The starting design is a 94-residue minibinder that lays two helices against a bacterial HTH-type (helix-turn-helix) transcriptional regulator. Every structure and every statement about binding here comes from computational prediction, not measurement.

Target: MSNSSRRAAAARLLKSAALFAALGDGTRLEIVAKLADGSQQSITQLTAGADVTRQAITKHLHVLETAGIVQSTKRGRETLFALQPRSLEEAQRALAAIAVQWDAALGRLKTFVEE

Starting design: SNAAKVLVREIFSEGARKGAKLQKELLRSGKIKNVKAFRKKLRGMFIKMSKSTAAKLGVDPFEDGLLDNALDFLDDLLDEVEDEVERERRRRRQ

The predicted pose of the binder on its target:
């Protein structure tokens, strides 16, 4: 593995850890779930039916935005939030890479026994 | 964080299920000569992969019994596999 490839792999792991840390809250997971259909929603819409205050939702959205999980756009006087699909795809790729490593370890054990 | 620990726990559980599935396949095909020796190697691999996974996700595998509980789950699954395969062998010999 080249030095360039090692740096790219390390960067992907660090990005994945930041993404998982940002998703480490029940309220933030609920926000992500509400946005999972690809909709753009205001803070008012995301606060509807939530067990927490509007101020708490706003703080959580900033955490998610800083981590690159959501992005905001202005539509008139409103700020709308949507999932960043690339960030979720990156997290999925990181999880798939971990699964591949587990499968490889099991494959080596299988090969050892069959020889 | 709590969500990272939940994710790590799920990855450990999936790894344990895959390990048990591998043991079942190898027992059914007659490839395992010494079940205790294979189980020891599988547990060693599981520990190594669990520590690597936890490190990648910024989780201490020794916190809250994460690794110990996963090893108990693996052992329970392997016990179930061994019992299942032994019952199958008795049925075929009747």
């Amino acid at each position: 593995m080249s030095n360039s490839s090692r740096r790219a792999a390390a960067a992907r792991l660090l990005k994945s850890a930041a993404l998982f840390a940002a998703l480490g809250d029940g309220t933030r997971l609920e926000i992500v779930a509400k946005l999972a259909d690809g909709s753009q929603q205001s803070i008012t819409q995301l606060t509807a039916g939530a067990d927490v205050t509007r101020q708490a939702i706003t703080k959580h959205l900033h955490v998610l935005e800083t981590a690159g999980i959501v992005q905001s756009t202005k539509r008139g006087r409103e700020t709308l939030f949507a999932l960043q699909p690339r960030s979720l795809e990156e997290a999925q790729r990181a999880l798939a890479a971990i699964a591949v490593q587990w499968d490889a370890a099991l494959g080596r054990l299988k090969t050892f026994v069959e020889e | 964080s709590n969500a990272a620990k939940v994710l790590v726990r799920e990855i450990f559980s999936e790894g344990a299920r895959k390990g048990a599935k591998l043991q079942k396949e190898l027992l059914r095909s007659g490839k395992i000569k010494n079940v205790k020796a294979f189980r020891k190697k599988l547990r060693g691999m599981f520990i190594k992969m669990s520590k690597s996974t936890a490190a990648k996700l910024g989780v201490d595998p020794f916190e809250d019994g994460l690794l110990d509980n996963a090893l108990d789950f693996l052992d329970d699954l392997l016990d179930e596999v061994e019992d299942e395969v032994e019952r199958e062998r008795r049925r075929r010999r009747q």

Binder helix 1 runs from the target's G24 and F20, past W102, to V113, and its K18 forms a salt bridge with target D103. Helix 2 comes back along the target's F112, L109, A105, W102 and I98, ending near L13 and F20. Each trial makes swaps in the best binder so far, called the parent, and is compared with it.

Trial 1. If the A4→N/K56→V variant were made, would it be predicted to lose grip? A4 has no steady contact, while K56 packs against target L13 and I98 and hydrogen-bonds to Q101.

Result: No, its predicted grip tightens, and it becomes the parent. N4 rests on target F20 and hydrogen-bonds to its backbone. V56 gives up Q101, keeps L13 and I98, and gains backbone hydrogen bonds with S16 and A17. A compact valine may let the helix end sit closer, but either swap could explain the gain.

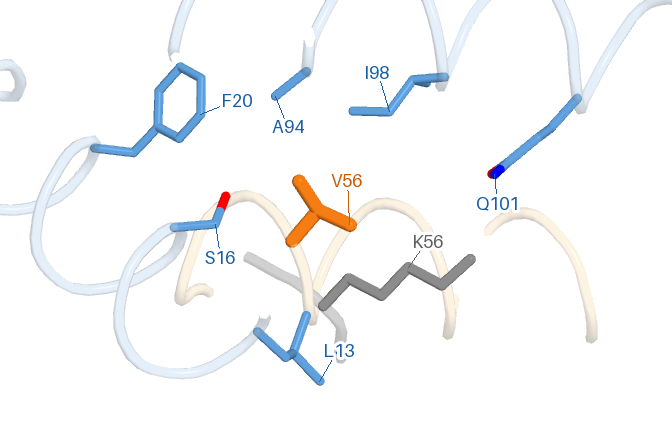
K56→V near target L13, S16, I98 and Q101, with the old side chain gray, the new one orange and target residues blue. The close-ups each come from a single predicted structure, whose polar contacts are dashed; some don't hold up in repeat predictions, and the text doesn't count them.

Trial 2. What is the call on F38→M/V56→R: keep, cut or indifferent? F38 lies against target L109 and V113, and V56 meets L13, S16, A17 and I98.

Result: Cut; predicted binding worsens. M38 keeps the same partners. R56 holds target I98 and reaches Q101, as lysine did, but loses L13 and the backbone bonds. The long, charged arginine is the likelier cause, though it is not tested alone.

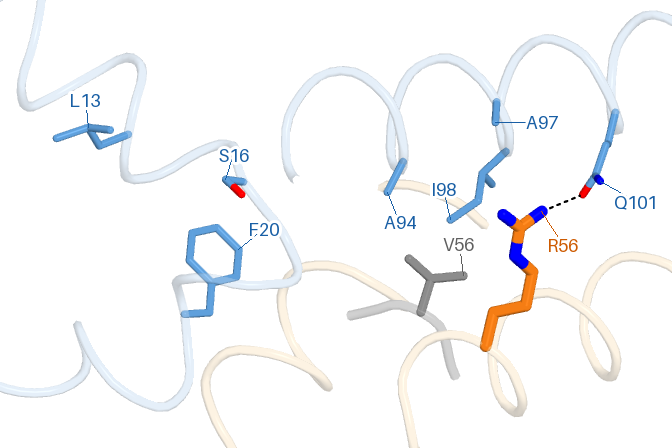
V56→R beside target L13, S16, I98 and Q101.

Trial 3. If we introduce K41→A, does predicted binding go down? K41 packs against target L109 and F112.

Result: No, it holds steady, and the parent stays. A41 only grazes L109, so the packing of lysine's hydrocarbon stem apparently adds little.

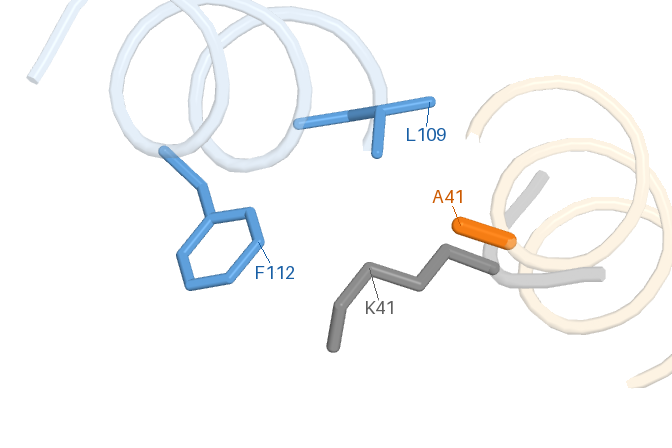
K41→A next to target L109 and F112.

Trial 4. Would L57→A/G58→I be predicted to hurt how the binder sticks? L57 sits against target F20 and I98, and G58, in the following loop, just brushes A17.

Result: Yes, it is predicted to hurt badly, and the pair is dropped. I58 packs on target A17, but A57 has no steady partner, and binder T53 and V56 lose their packing on I98. Alanine probably leaves a hydrophobic gap, and replacing a flexible glycine may also strain the loop.

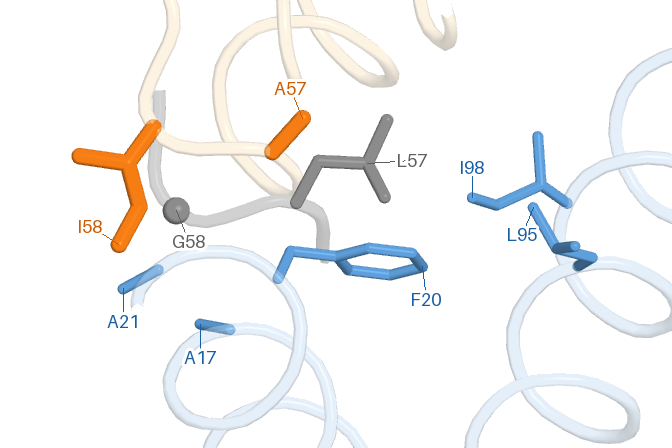
L57→A/G58→I near target A17, F20 and I98.

Trial 5. Can we order K41→R/L57→I without expecting to lose binding? K41 contacts target L109 and F112, and L57 contacts F20 and I98.

Result: Yes, binding is predicted to improve, and this is the new parent. Both new residues keep the old partners, while binder L7 gains packing on target F20 and L95. Isoleucine's branched shape may fit this hydrophobic patch better, but its effect cannot be separated from arginine's.

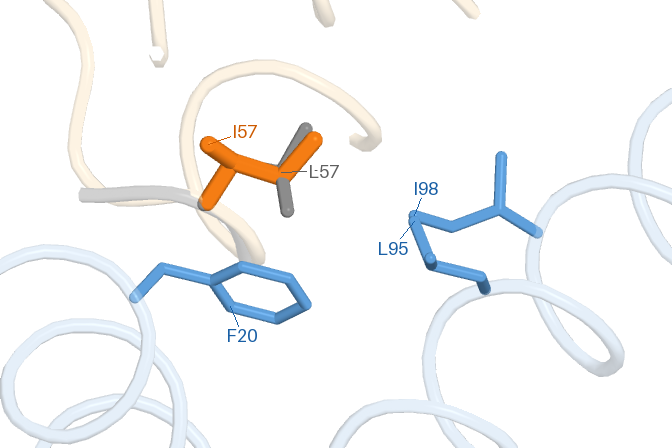
L57→I beside target F20, L95 and I98.

Trial 6. Is N4→Q/L7→F expected to increase affinity? N4 touches target F20 and bonds to its backbone, and L7 packs against F20 and L95.

Result: No, a decrease is expected, so the parent stays. Q4 touches target F20 and A21 but lacks the hydrogen bond, F7 finds no steady contact, and binder S1 loses its bond to the backbone of target G24. One or both larger side chains may be unseating the start of helix 1.

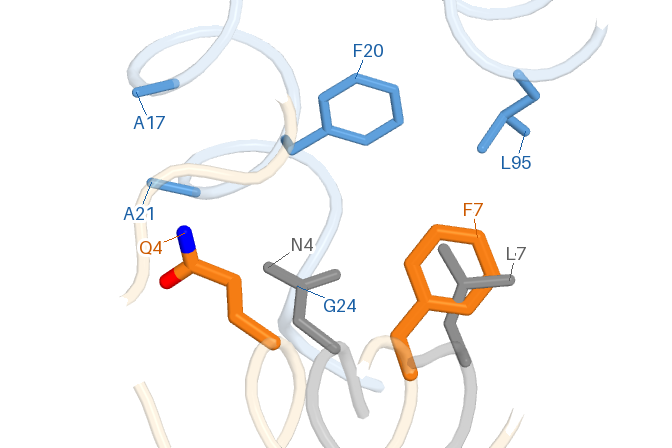
N4→Q/L7→F near target F20, A21, G24 and L95.

Trial 7. Would the A3→V variant lose grip in the model? A3 rests on G24, in a target loop.

Result: No, its modelled grip tightens, and it takes over as parent. V3 covers both G24 and D25 of the target. This lone swap earns the credit, probably because valine's extra methyl groups bury more of the loop's surface.

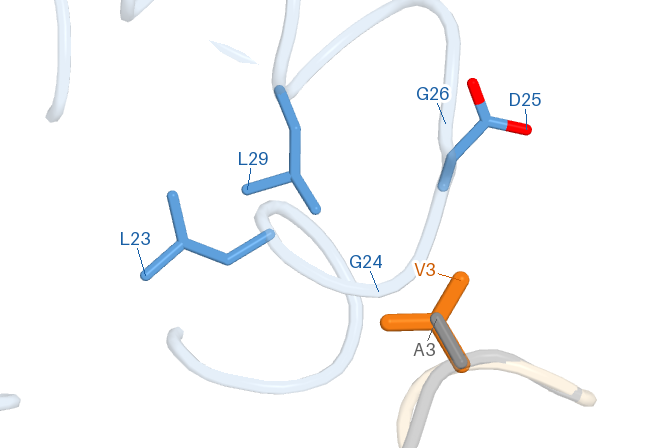
A3→V by target G24 and D25.

Trial 8. Keep, cut or indifferent: what is the call on M45→A? M45 lies across target A105 and L106.

Result: Indifferent; predicted binding is flat, and the parent stays. A45 has no steady contact, and binder K18 loses its packing on target L106, while binder L26 picks up target K110. Methionine appears dispensable, perhaps because its neighbours hold this stretch in place.

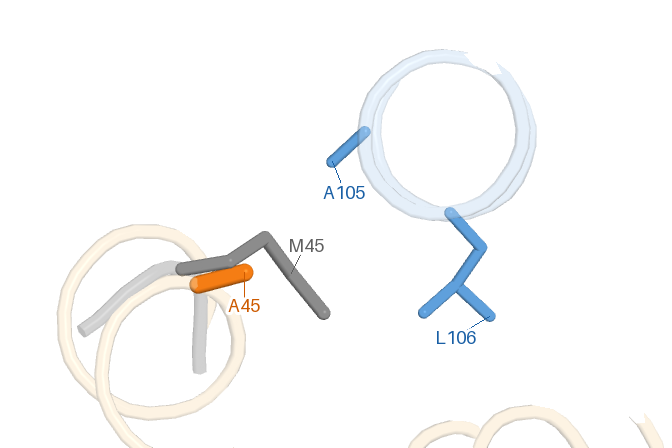
M45→A opposite target A105 and L106.

Trial 9. Does predicted binding go down if we introduce N2→E/V6→A? Neither N2 nor V6 steadily touches the target.

Result: No, it stays level, and the parent is unchanged. E2 and A6 make no steady contact either, which likely explains why the added charge and lost bulk go unnoticed.

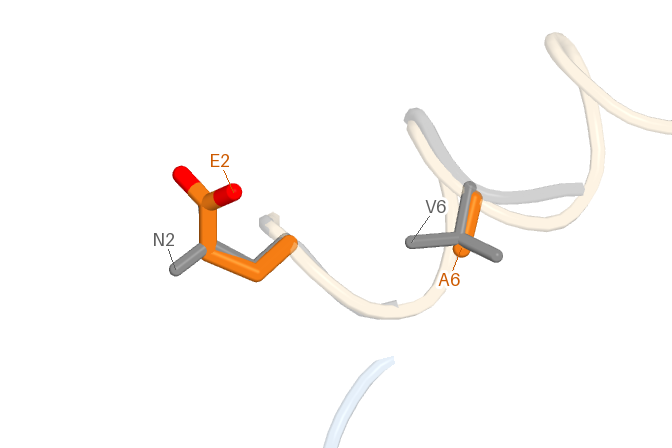
N2→E/V6→A, with no target residue close enough to be drawn.

Trial 10. Is R41→K/T53→I predicted to hurt how the binder sticks? R41 packs against target L109 and F112, while T53 touches I98 and hydrogen-bonds to W102.

Result: Yes, a large loss is predicted, and the pair is discarded. K41 keeps the same partners. I53 packs on target I98 and W102 but has no hydroxyl for the hydrogen bond. Binder I11 also loses W102, and I57 loses I98. The missing hydroxyl and added bulk are plausible causes, though R41→K may contribute.

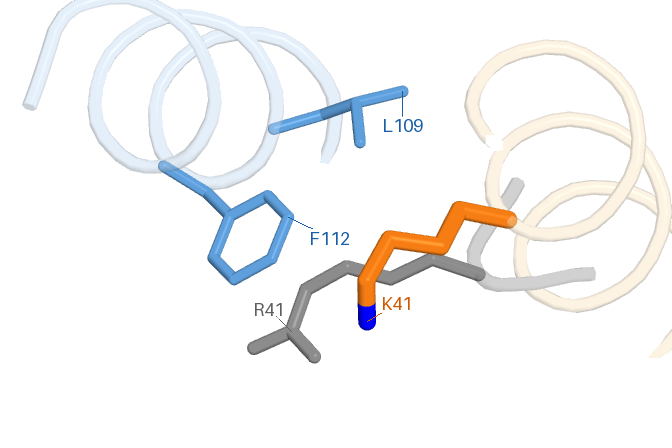
R41→K next to target L109 and F112.

Trial 11. Could we order L26→G/T53→L without worrying about predicted binding? L26 rests against target V113 and E114, and T53 has its I98 contact and W102 hydrogen bond.

Result: No, predicted binding falls sharply, and the parent stays. G26 has no steady contact and may weaken its helix. L53 keeps only target I98, and again binder I11 loses W102 and I57 loses I98. The repeated pattern suggests that position 53 needs its small, polar threonine, though neither replacement is tested alone.

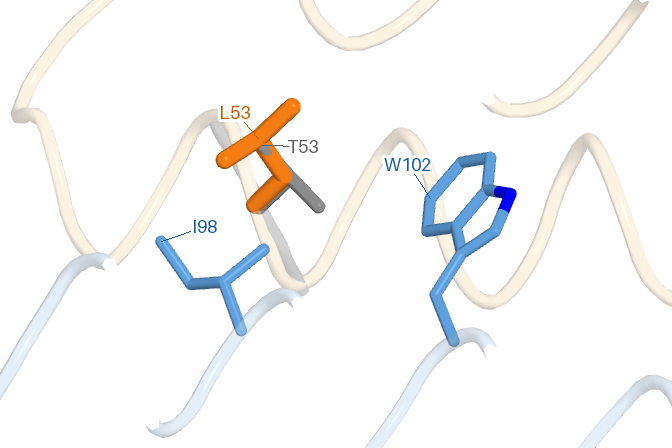
T53→L beside target I98 and W102.

Trial 12. Should we expect Q23→R/F38→V to increase affinity? Q23 has no steady contact, and F38 packs against target L109 and V113.

Result: No, no real change is expected, and neither swap is kept. R23 stays clear of the target, and V38 retains V113 but loses L109. An aromatic ring seems unnecessary here.

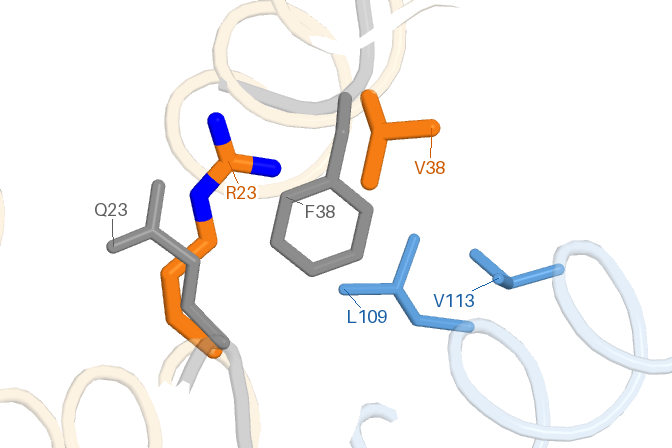
Q23→R/F38→V, shown with target L109 and V113.

Trial 13. If the K31→Q/F38→M variant were made, would its predicted grip loosen? K31, in a binder loop, touches target E114, and F38 meets L109 and V113.

Result: No, its predicted grip stays about the same, so the parent remains. Q31 and M38 keep those partners, although binder L26 loses target E114. The positive charge at 31 appears optional, and the tolerance of M38 points further toward R56 as the cause in trial 2.

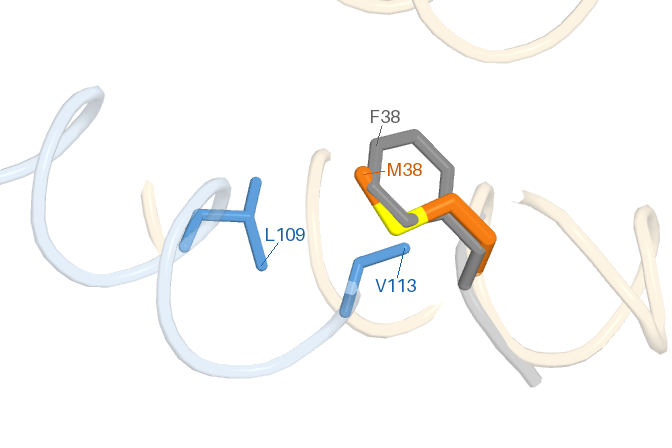
F38→M beside target L109 and V113.

Trial 14. What is the call on I57→H: keep, cut or indifferent? I57 packs against target F20 and I98.

Result: Cut; predicted binding is far worse. The variant cannot be placed on the target with confidence, so its contacts are unknown. Histidine's flat, polar ring probably suits this oily patch poorly, and no other swap shares the blame.

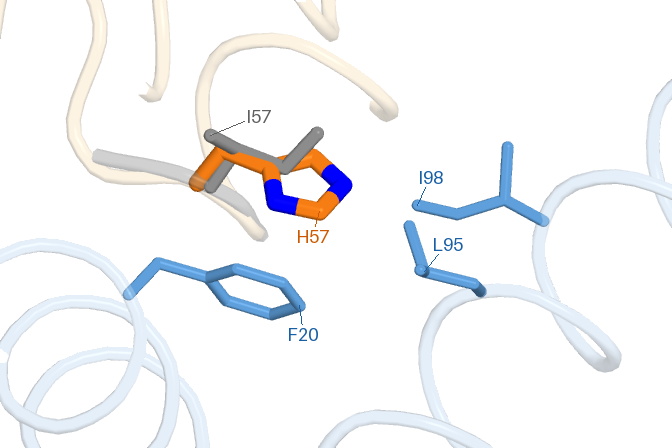
I57→H laid onto the parent's pose, near target F20, L95 and I98.

Trial 15. With G15→Q introduced, does predicted binding go down? G15 makes only glancing contact with target W102.

Result: No, it holds steady, and the swap is not adopted. Q15 packs on W102 and forms a backbone hydrogen bond with it. Binder K18 and L42 also gain that tryptophan, but I11 loses it, and some packing on target A105 and L106 disappears. The gains and losses may simply cancel.

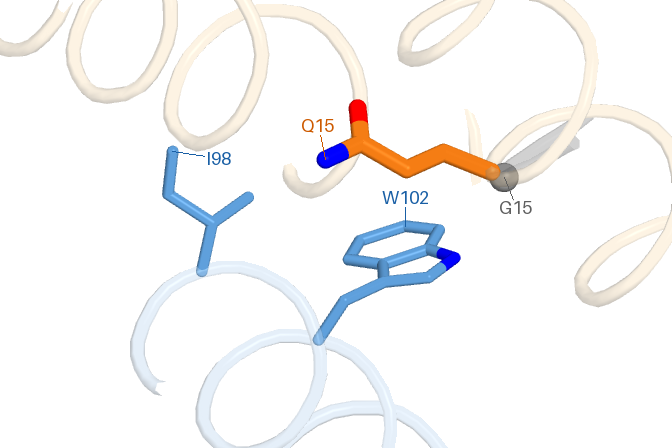
G15→Q near target I98 and W102.

Trial 16. Would K31→R/S50→P hurt the modelled binding? K31 touches target E114, and S50, within helix 2, skims W102.

Result: Yes, it is predicted to hurt greatly, and the pair is dropped. R31 adds a salt bridge to target E114 and P50 packs on W102, but binder I11, L22 and L26 lose target W102, L109 and E114, respectively. Proline lacks the backbone NH that a helix relies on, so a distorted helix 2 is the likelier explanation, though the swaps are not separated.

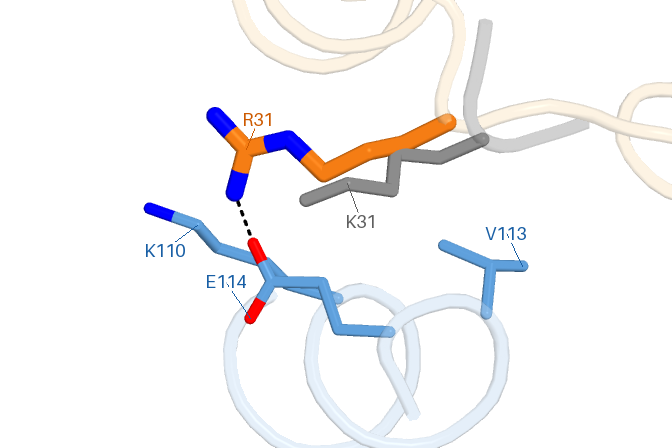
K31→R near target K110, V113 and E114.

Trial 17. Can we order R41→K/V56→L without risking predicted binding? R41 lies against target L109 and F112, while V56 packs on I98 and has a backbone hydrogen bond with S16.

Result: No, binding is predicted to drop, and the parent stays. K41 keeps its partners, and L56 keeps valine's while adding target L13 and a backbone bond with A17. These contacts do not explain the loss, which could come from either swap.

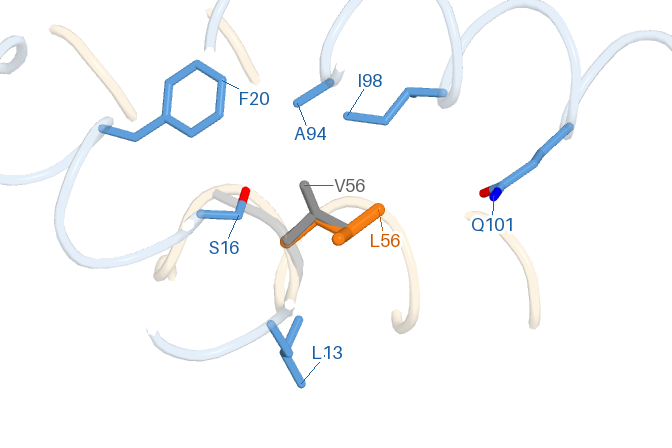
V56→L beside target L13, S16 and I98.

The best design overall comes from trial 7 and carries A3→V/A4→N/K41→R/K56→V/L57→I. It is predicted to bind far better than the start, with a confidently modelled interface.

Final design: SNVNKVLVREIFSEGARKGAKLQKELLRSGKIKNVKAFRKRLRGMFIKMSKSTAAVIGVDPFEDGLLDNALDFLDDLLDEVEDEVERERRRRRQ

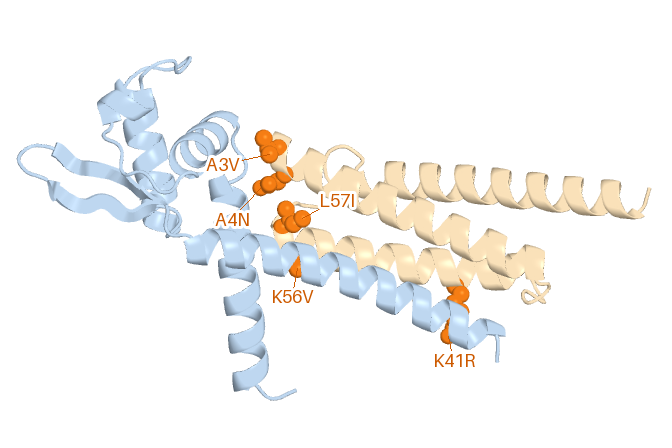
The final complex, with the target pale blue, the binder pale orange and the side chains that differ from the start as orange spheres.

The predictions favor a close fit around the target's F20, I98 and W102, and along the loop at G24. On binder helix 2, they favor a branched hydrophobic residue at 57, a hydrogen-bonding threonine at 53 and a compact valine at 56. On helix 1, they favor valine at 3, asparagine at 4 to reach the backbone of target F20, and leucine at 7. Of these preferences, only valine at 3 and the rejection of histidine at 57 rest on single swaps.

Toward the target's A105 to E114, predicted binding is more forgiving: binder 38 accepts smaller hydrophobic residues, 31 accepts glutamine, and 41 and 45 each tolerate alanine, although the best design has arginine at 41. Binder F46 and M49 against target W102, and the salt bridge from binder K18 to target D103, remain untested.

The predictions argue against histidine at binder 57 and, less firmly, against alanine there, larger hydrophobic residues at 53, longer side chains at 4 and 56, phenylalanine at 7, and helix-breaking residues at 26 or 50. Extra contacts alone do not ensure better predicted binding.